# Side-chain replacements in a minibinder against an actinomycete adhesin

The target was an adhesin from Actinomycetes, or possibly one domain of it. Its binding site spanned strands and loops rich in glycine, alanine and serine, together with a leucine and several charged residues.

Target sequence: MHAEGRFGDCALDMASGQVRLDHVTALRGRLRAGEVTVGRLAGSARIDGGAAGVRIGEAEGIVRYTGSTGKVWIGHAWSDVDLGGASGGFDIDRADGSVTAKAGACPIRVGRMSRGKADLANASGGIEIGISEGTAARVDAESTKGRVRDSLPAQDGPGGFDDEVEVYARTRLDDIVIHPAAG

Starting binder, a 67-residue design with three helices: SDDDFSEDMIEQGMQAVEKIKNEAGKKDEKEYEFTEEQLRELTYALLRGIKNGDFSEFDELFDKYIQ

Predicted starting complex, target first:
Amino acid sequence: MHAEGRFGDCALDMASGQVRLDHVTALRGRLRAGEVTVGRLAGSARIDGGAAGVRIGEAEGIVRYTGSTGKVWIGHAWSDVDLGGASGGFDIDRADGSVTAKAGACPIRVGRMSRGKADLANASGGIEIGISEGTAARVDAESTKGRVRDSLPAQDGPGGFDDEVEVYARTRLDDIVIHPAAG
Amino acid sequence: SDDDFSEDMIEQGMQAVEKIKNEAGKKDEKEYEFTEEQLRELTYALLRGIKNGDFSEFDELFDKYIQ
């Protein structure tokens, strides 16, 4: 199924299909396969995606996704994000709220995070998180078989930072990379 | 029960455990094998880990079964 346009509250219950929503106030969806693309989500989304992928350009409200193999991309998350899946991939370019991502064989990437708590765990695929320049970060990261590569600059005293990020990251097989992000 | 997972989720969880097994084997330069019972147990542990945000059960079983 292919649907485009601007919508208020939207409810989807589909076995498969391609859905494109330019503007949505709230989204509730249950999809087994296919893809949902949202340009701007003004409120919240709750998606049971199965194998369906989700792409959201700007998410102003809370996003909750649970799937099996679906891939999730969010361009800019203004609020909290909660992602879960057995495999696939989770990719958030910019996060200005807390991020929880729990996955099996599924890479997790947060390109730039400016505030809130990142609670990230997978068994494989690796974890990458960038911390916005000018943001203080407290990092608690461990990999069972890989390495933690933390390249954040030293943080001296309370001055010079507008926001804080807490990072809790765990993986089994691969690396956790924590780096400064241009901004 | 925490084990109320859909059939699709269980099937995809099992495939994820197989992928994790193969990736671990490549890193360790070994070929690991799980019995059907071990695979099922690991699959539920993985899915519970995803749901609850705590992979300690999965890690303990995985370590046990690959020695």
């Amino acid at each position: 199924m292919h649907a485009e346009g601007r919508f208020g509250d939207c409810a989807l219950d589909m076995a498969s299909g391609q859905v494109r929503l330019d503007h949505v106030t709230a989204l509730r969806g249950r999809l087994r396969a296919g893809e949902v693309t949202v340009g701007r989500l003004a409120g919240s989304a709750r998606i049971d995606g199965g194998a369906a992928g989700v792409r959201i350009g700007e998410a102003e409200g809370i996003v909750r996704y649970t799937g099996s193999t679906g891939k999730v991309w969010i361009g800019h998350a203004w609020s909290d994000v909660d992602l879960g899946g057995a495999s696939g991939g989770f990719d958030i370019d910019r996060a200005d709220g807390s991020v929880t991502a729990k996955a099996g064989a599924c890479p997790i990437r947060v390109g730039r995070m400016s505030r809130g708590k990142a609670d990230l765990a997978n068994a494989s695929g690796g974890i990458e998180i960038g911390i916005s320049e000018g943001t203080a970060a407290r990092v608690d990261a461990e990999s069972t078989k890989g390495r933690v590569r933390d390249s954040l600059p030293a943080q001296d005293g309370p001055g010079g930072f507008d926001d804080e990020v807490e990072v809790y990251a765990r993986t089994r097989l691969d690396d956790i990379v924590i780096h400064p992000a241009a901004g | 029960s925490d084990d109320d997972f859909s059939e699709d989720m269980i099937e995809q969880g099992m495939q994820a455990v197989e992928k994790i097994k193969n990736e671990a084997g490549k890193k360790d330069e070994k070929e690991y094998e799980f019995t059907e019972e071990q695979l099922r147990e690991l699959t539920y542990a993985l899915l519970r880990g995803i749901k609850n945000g705590d992979f300690s059960e999965f890690d303990e079983l995985f370590d046990k079964y690959i020695q």

All structures and binding effects described here were computed rather than measured. Each round modified the incumbent, meaning the best design so far, and was compared with it. Replacements always refer to binder residues.

## Round 1: E23I and F62I

E23, in helix 1, hydrogen-bonded to target S124 and lay near the like-charged target D174. F62, in helix 3, rested against target R172. Predicted binding fell sharply. I23 touched target S124 and L173 without a hydrogen bond, and I62 still met R172. Binder M9 and I50 also lost contacts, suggesting a disturbance beyond the replaced positions.

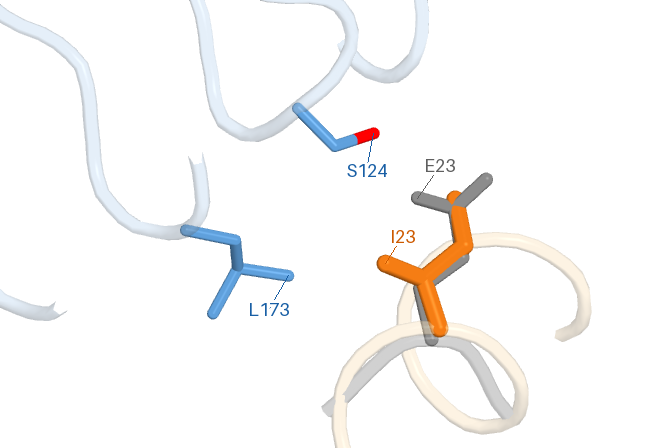
E23I beside target S124 and L173, with the old side chain gray, the new one orange and target residues blue. The close-ups each come from a single predicted structure, whose polar contacts are dashed; the discussion ignores those that don't recur across predictions.

## Round 2: M9A and K19F

In helix 1, M9 lay against target G67 and S68, and K19 against target A105. The pair was predicted to be highly detrimental to binding. A9 made no stable contact, F19 stayed on A105, and binder E23 lost its hydrogen bond. Helix 1 may have been less well seated, though neither replacement was tested alone.

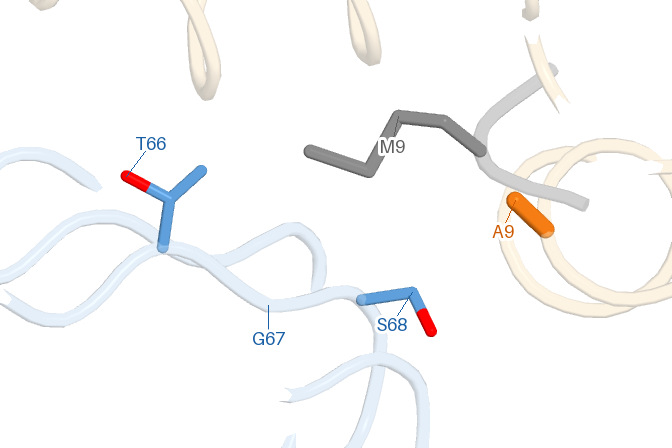
M9A with target T66, G67 and S68.

## Round 3: E23W and F62Q

These replacements removed the glutamate bonded to target S124 and the phenylalanine against target R172. They seemed to diminish modelled affinity greatly. No reliable bound arrangement emerged, so contacts could not explain the result, although tryptophan may have been too bulky here.

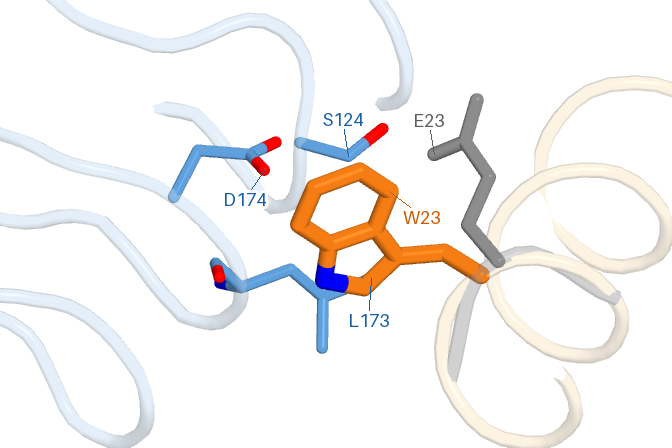
E23W laid onto the earlier design's pose, with target S124, L173 and D174.

## Round 4: D28S and D63E

D28, at the end of helix 1, formed a salt bridge with target K145, and D63, in helix 3, formed one with target R172. Judged against the incumbent, the pair conferred much poorer predicted binding. The binder's placement became uncertain. One charge had been removed and the other extended on a longer side chain, but the cause remained unresolved.

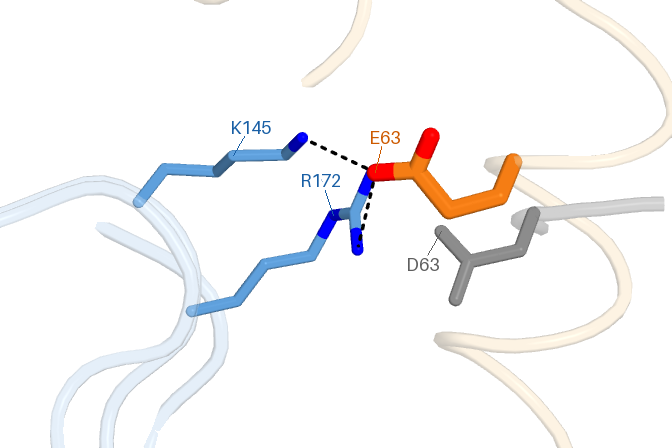
D63E with target K145 and R172.

## Round 5: A16Y and I50E

A16, in helix 1, touched target A86, while I50, in helix 2, covered target G84, A86, K102 and A103. The replacements made the computed interaction far weaker, and no dependable pose was found. Tyrosine could have crowded a close approach, and glutamate would have carried a charge onto a largely nonpolar patch.

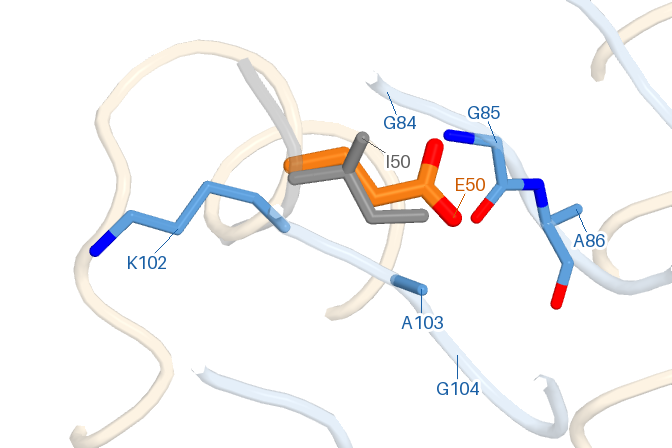
I50E laid onto the earlier design's pose, with target G84 to A86 and K102 to G104.

## Round 6: A16M and F55W

A16 sat against target A86, and F55, in helix 3, against target A103 and A121. In prediction, this binder greatly underperformed the incumbent and could not be placed with confidence. Both side chains had grown, and either might have held the helices away from the target's small surface residues.

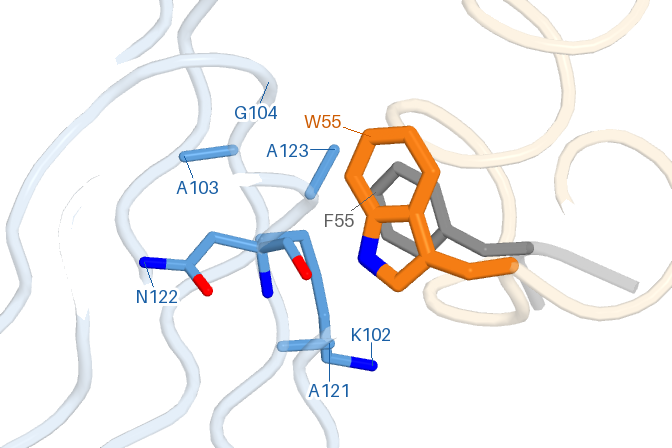
F55W with target K102 to G104 and A121 to A123.

## Round 7: F55Y and F62D

Both phenylalanines belonged to helix 3, with F55 on target A103 and A121 and F62 on target R172. Predicted binding went down. Y55 added hydrogen bonds to the backbone of target A103 and G104, and D62 formed a salt bridge with R172, while binder K27 lost its bridge to target D174. The new polar contacts may not have repaid the cost of shedding water.

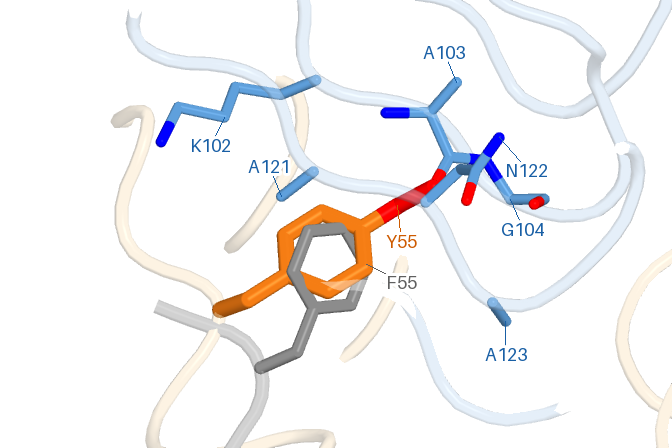
F55Y with target K102 to G104 and A121 to A123.

## Round 8: Q12H and E29G

Q12, in helix 1, lay against target S68 and T69, whereas E29, in the following loop, had no lasting target contact. The pair was predicted to benefit binding, and both replacements were carried forward. H12 kept the packing and added a hydrogen bond to S68, while G29 stayed clear of the target. The bond may have helped, as may glycine's freedom to accommodate a turn.

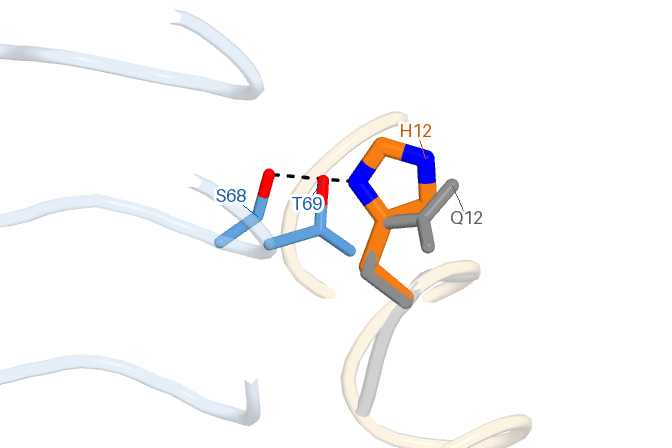
Q12H with target S68 and T69.

## Round 9: E23P and D59I

In the new incumbent, E23 still bonded to target S124, and D59, in helix 3, paired with target R172. The replacements appeared to cut computed affinity severely, leaving no trustworthy pose. Proline could have disrupted helix 1, and isoleucine offered nothing polar to the arginine.

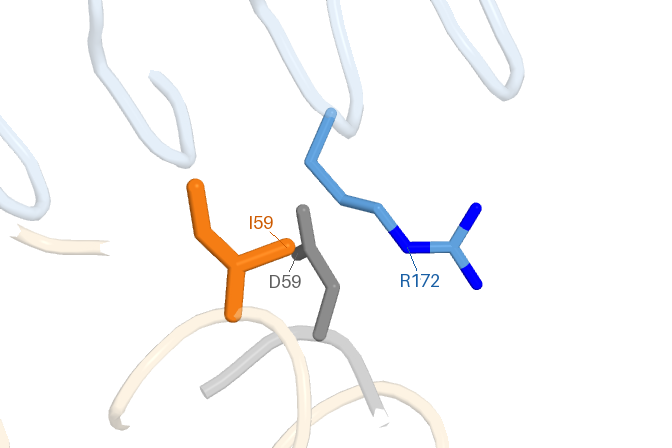
D59I with target R172.

## Round 10: A16R and F58L

A16 contacted target A86, and F58, in helix 3, only grazed target A123. Against the incumbent, the pair conferred greatly diminished predicted binding, with no well-defined complex. As with tyrosine and methionine, the result suggested limited room at position 16, although each had arrived with a second replacement.

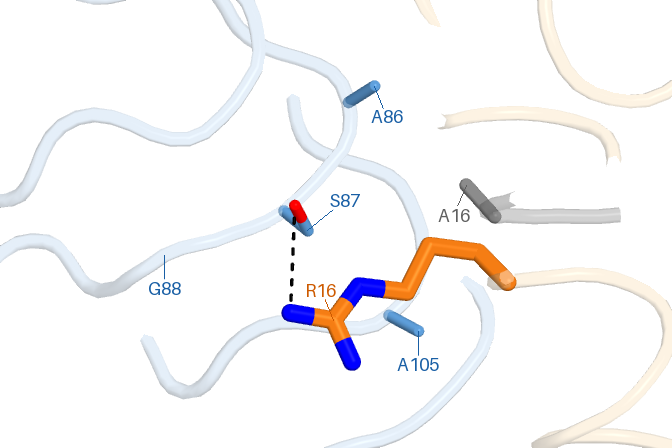
A16R with target A86, S87, G88 and A105.

## Round 11: A24V and I50L

A24, in helix 1, touched target L173, and I50 spanned target G84, G85, A86, K102 and A103. The modelled interaction became far weaker, and its geometry was uncertain. Both replacements preserved nonpolar character, which pointed to a requirement for size or shape at one or both positions.

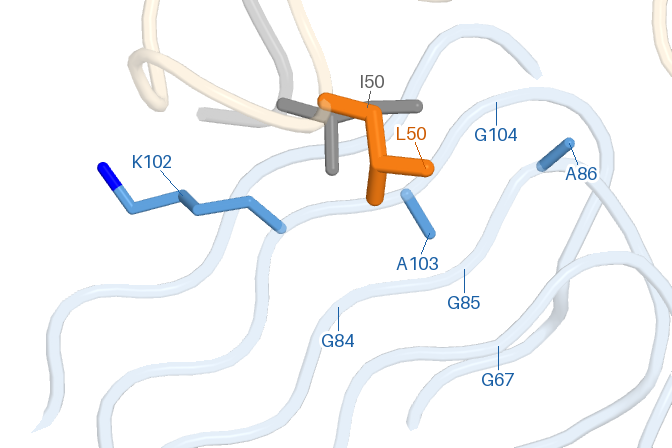
I50L with target G67, G84 to A86 and K102 to G104.

## Round 12: E23S and F62Q

E23 bonded to target S124 near target D174, and F62 leaned on target R172. This binder was predicted to perform about like the incumbent, which was retained. S23 only brushed target L173, and Q62 still lay against R172. Binder K27 and D28 gained packing against target K145, while binder D59 lost its salt bridge. Because F62Q was tolerated here, tryptophan became the likelier liability in round 3, although the parent designs differed.

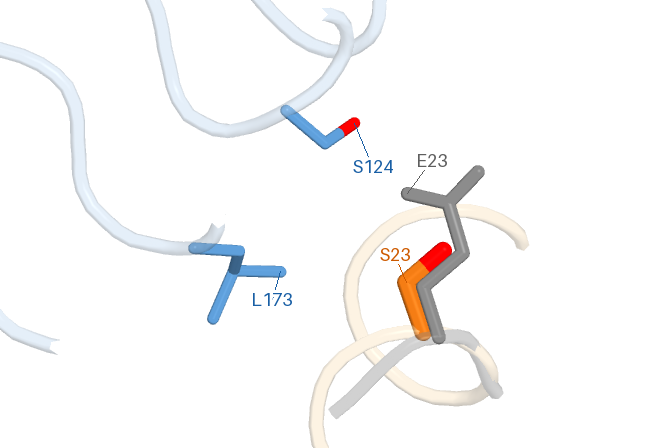
E23S with target S124 and L173.

## Round 13: A24V and I66L

A24 rested on target L173, and I66, near the end of helix 3, skimmed target R172. Predicted binding dropped steeply. V24 still touched L173 and L66 had no stable contact, while binder D28 lost its bridge to target K145 and binder M9 left target G67. Valine had now appeared in two large declines, suggesting that its branched side chain fitted poorly here.

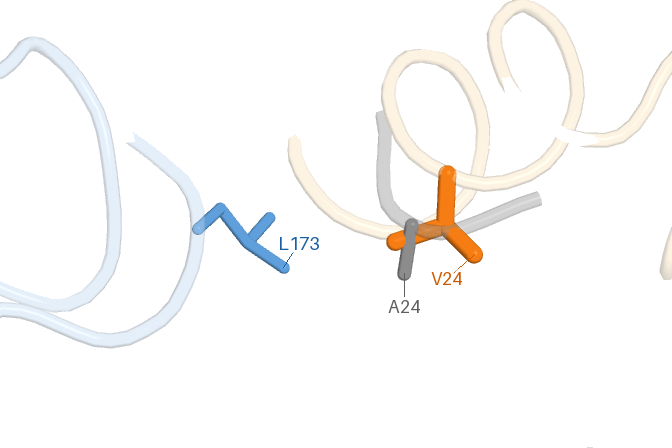
A24V with target L173.

## Round 14: D8A and I20D

In helix 1, D8 formed a salt bridge with target R32, and I20 lay on target G104 and A123. The pair was detrimental to computed binding. The binder adopted a different pose, in which D20 paired with target R172 and touched target L173, while A8 scarcely reached target S68. A charge in place of nonpolar packing may have driven the shift, although the lost bridge could also have mattered.

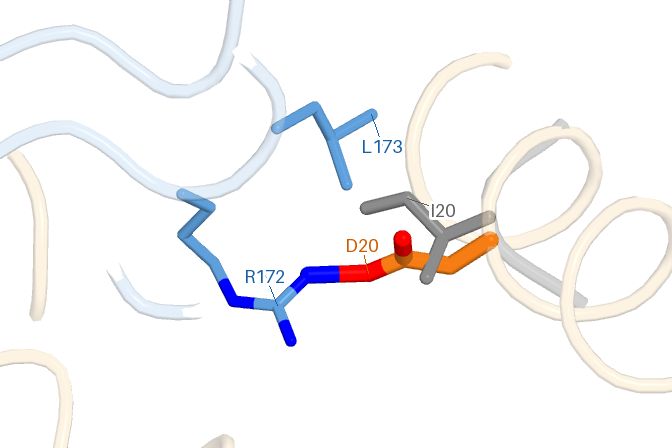
I20D with target R172 and L173, the old binder laid onto the new pose.

## Round 15: G53N and D59N

G53, in the loop before helix 3, made marginal contact with target K102, and D59 bridged to target R172. The replacements seemed to diminish predicted affinity. N53 settled against K102, but N59 hardly reached R172, and binder F55 lost target A121. The missing charge or an altered loop could have loosened helix 3.

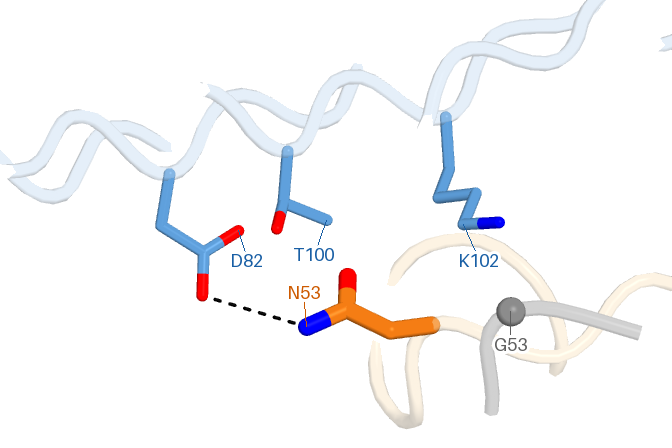
G53N with target D82, T100 and K102.

## Round 16: G49L and I66T

G49, in helix 2, had no persistent target contact, and I66 just reached target R172. Judged against the incumbent, the pair conferred greatly improved predicted binding, and both were carried forward. L49 lightly touched target K102, A103 and A121, while T66 remained marginal.

Elsewhere, binder D8 gained a hydrogen bond to target S68 as binder H12 lost its own, and binder I20 and F55 reached target L173 and R170, respectively. Binder M9 lost target G67, and binder K27 lost its hydrogen bond to the L173 backbone. Leucine may have filled a gap or steadied helix 2, since it favors helices more than glycine does, but its effect was not separated from that of I66T.

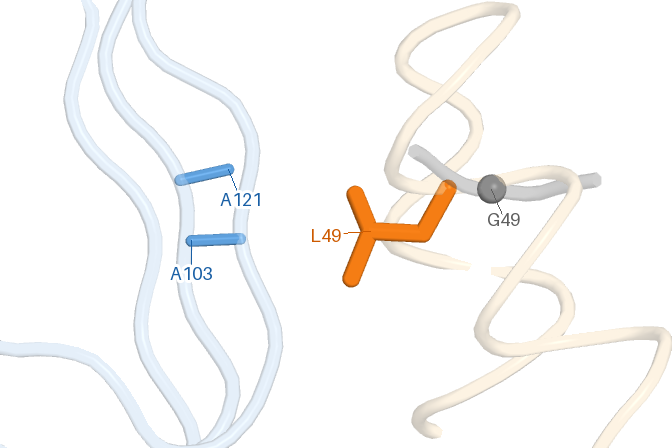
G49L with target A103 and A121.

## Round 17: A24P and D59T

A24 still touched target L173. D59 now hydrogen-bonded to target T144 and held target R172 through a salt bridge and a backbone hydrogen bond. The replacements made the predicted interaction much weaker, with no convincing pose. Proline may have distorted helix 1, and threonine could not have supplied the salt bridge.

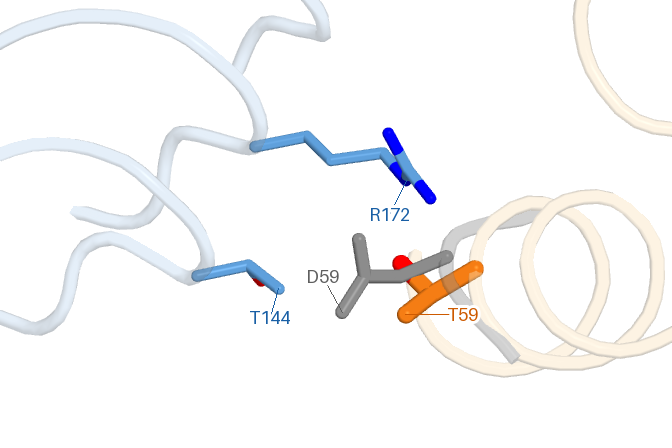
D59T with target T144 and R172.

## Round 18: I20F and D63E

I20 covered target G104, A105, A123 and L173, and D63 paired with target R172. The binder underperformed the incumbent in prediction. E63 kept the salt bridge, while F20 exchanged G104 and A105 for target S124 and R172. The ring may have suited this patch less well than isoleucine, although a cost from E63 could not be excluded.

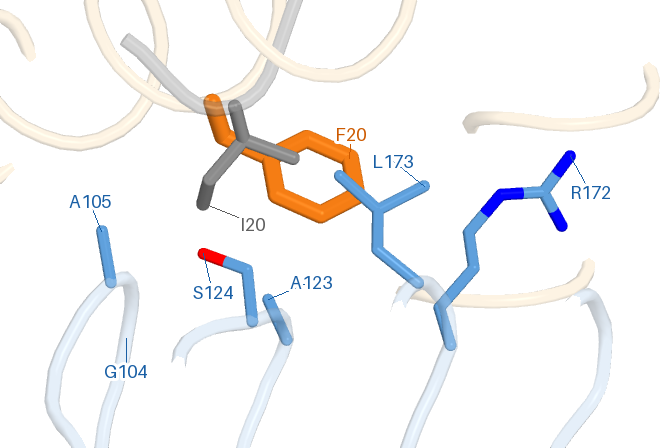
I20F with target G104, A105, A123, S124, R172 and L173.

## The design carrying Q12H, E29G, G49L and I66T

The best design overall came from round 16. It had a confidently modelled interface and was predicted to bind far better than the starting binder.

Final sequence: SDDDFSEDMIEHGMQAVEKIKNEAGKKDGKEYEFTEEQLRELTYALLRLIKNGDFSEFDELFDKYTQ

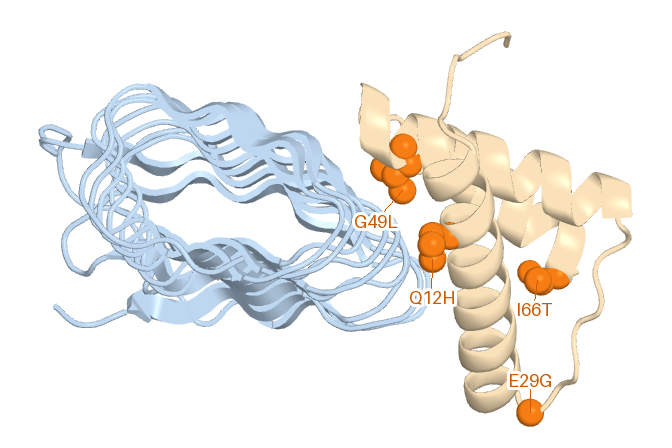
The final complex, with the target pale blue, the binder pale orange and side chains that differ from the start as orange spheres.

## What the predictions favored

Because replacements came in pairs, preferences at single positions remained inferences. The predictions favored closely fitted nonpolar side chains at the center of the interface: binder A16 on target A86, binder I20 among target G104, A105, A123 and L173, and binder A24 on L173. Binder I50 covered target G84 to A86 and A103, and binder F55 lay on target A121 and R170 to R172. Binder L49 with T66, and H12 with G29, were favored as pairs.

Around this center, the preferred design kept binder D59 and D63 beside target R172 and binder K27 beside target D174, with binder D8, M9 and H12 meeting target S68. Binder positions 23 and 62 accepted serine and glutamine together.

The predictions disfavored designs with bulky residues at binder position 16, valine at 24, large nonpolar residues at 23, or proline in helix 1. They also disfavored those that charged or reshaped I20 or I50, enlarged F55, or neutralized D59. Additional hydrogen bonds and salt bridges did not by themselves ensure better predicted binding.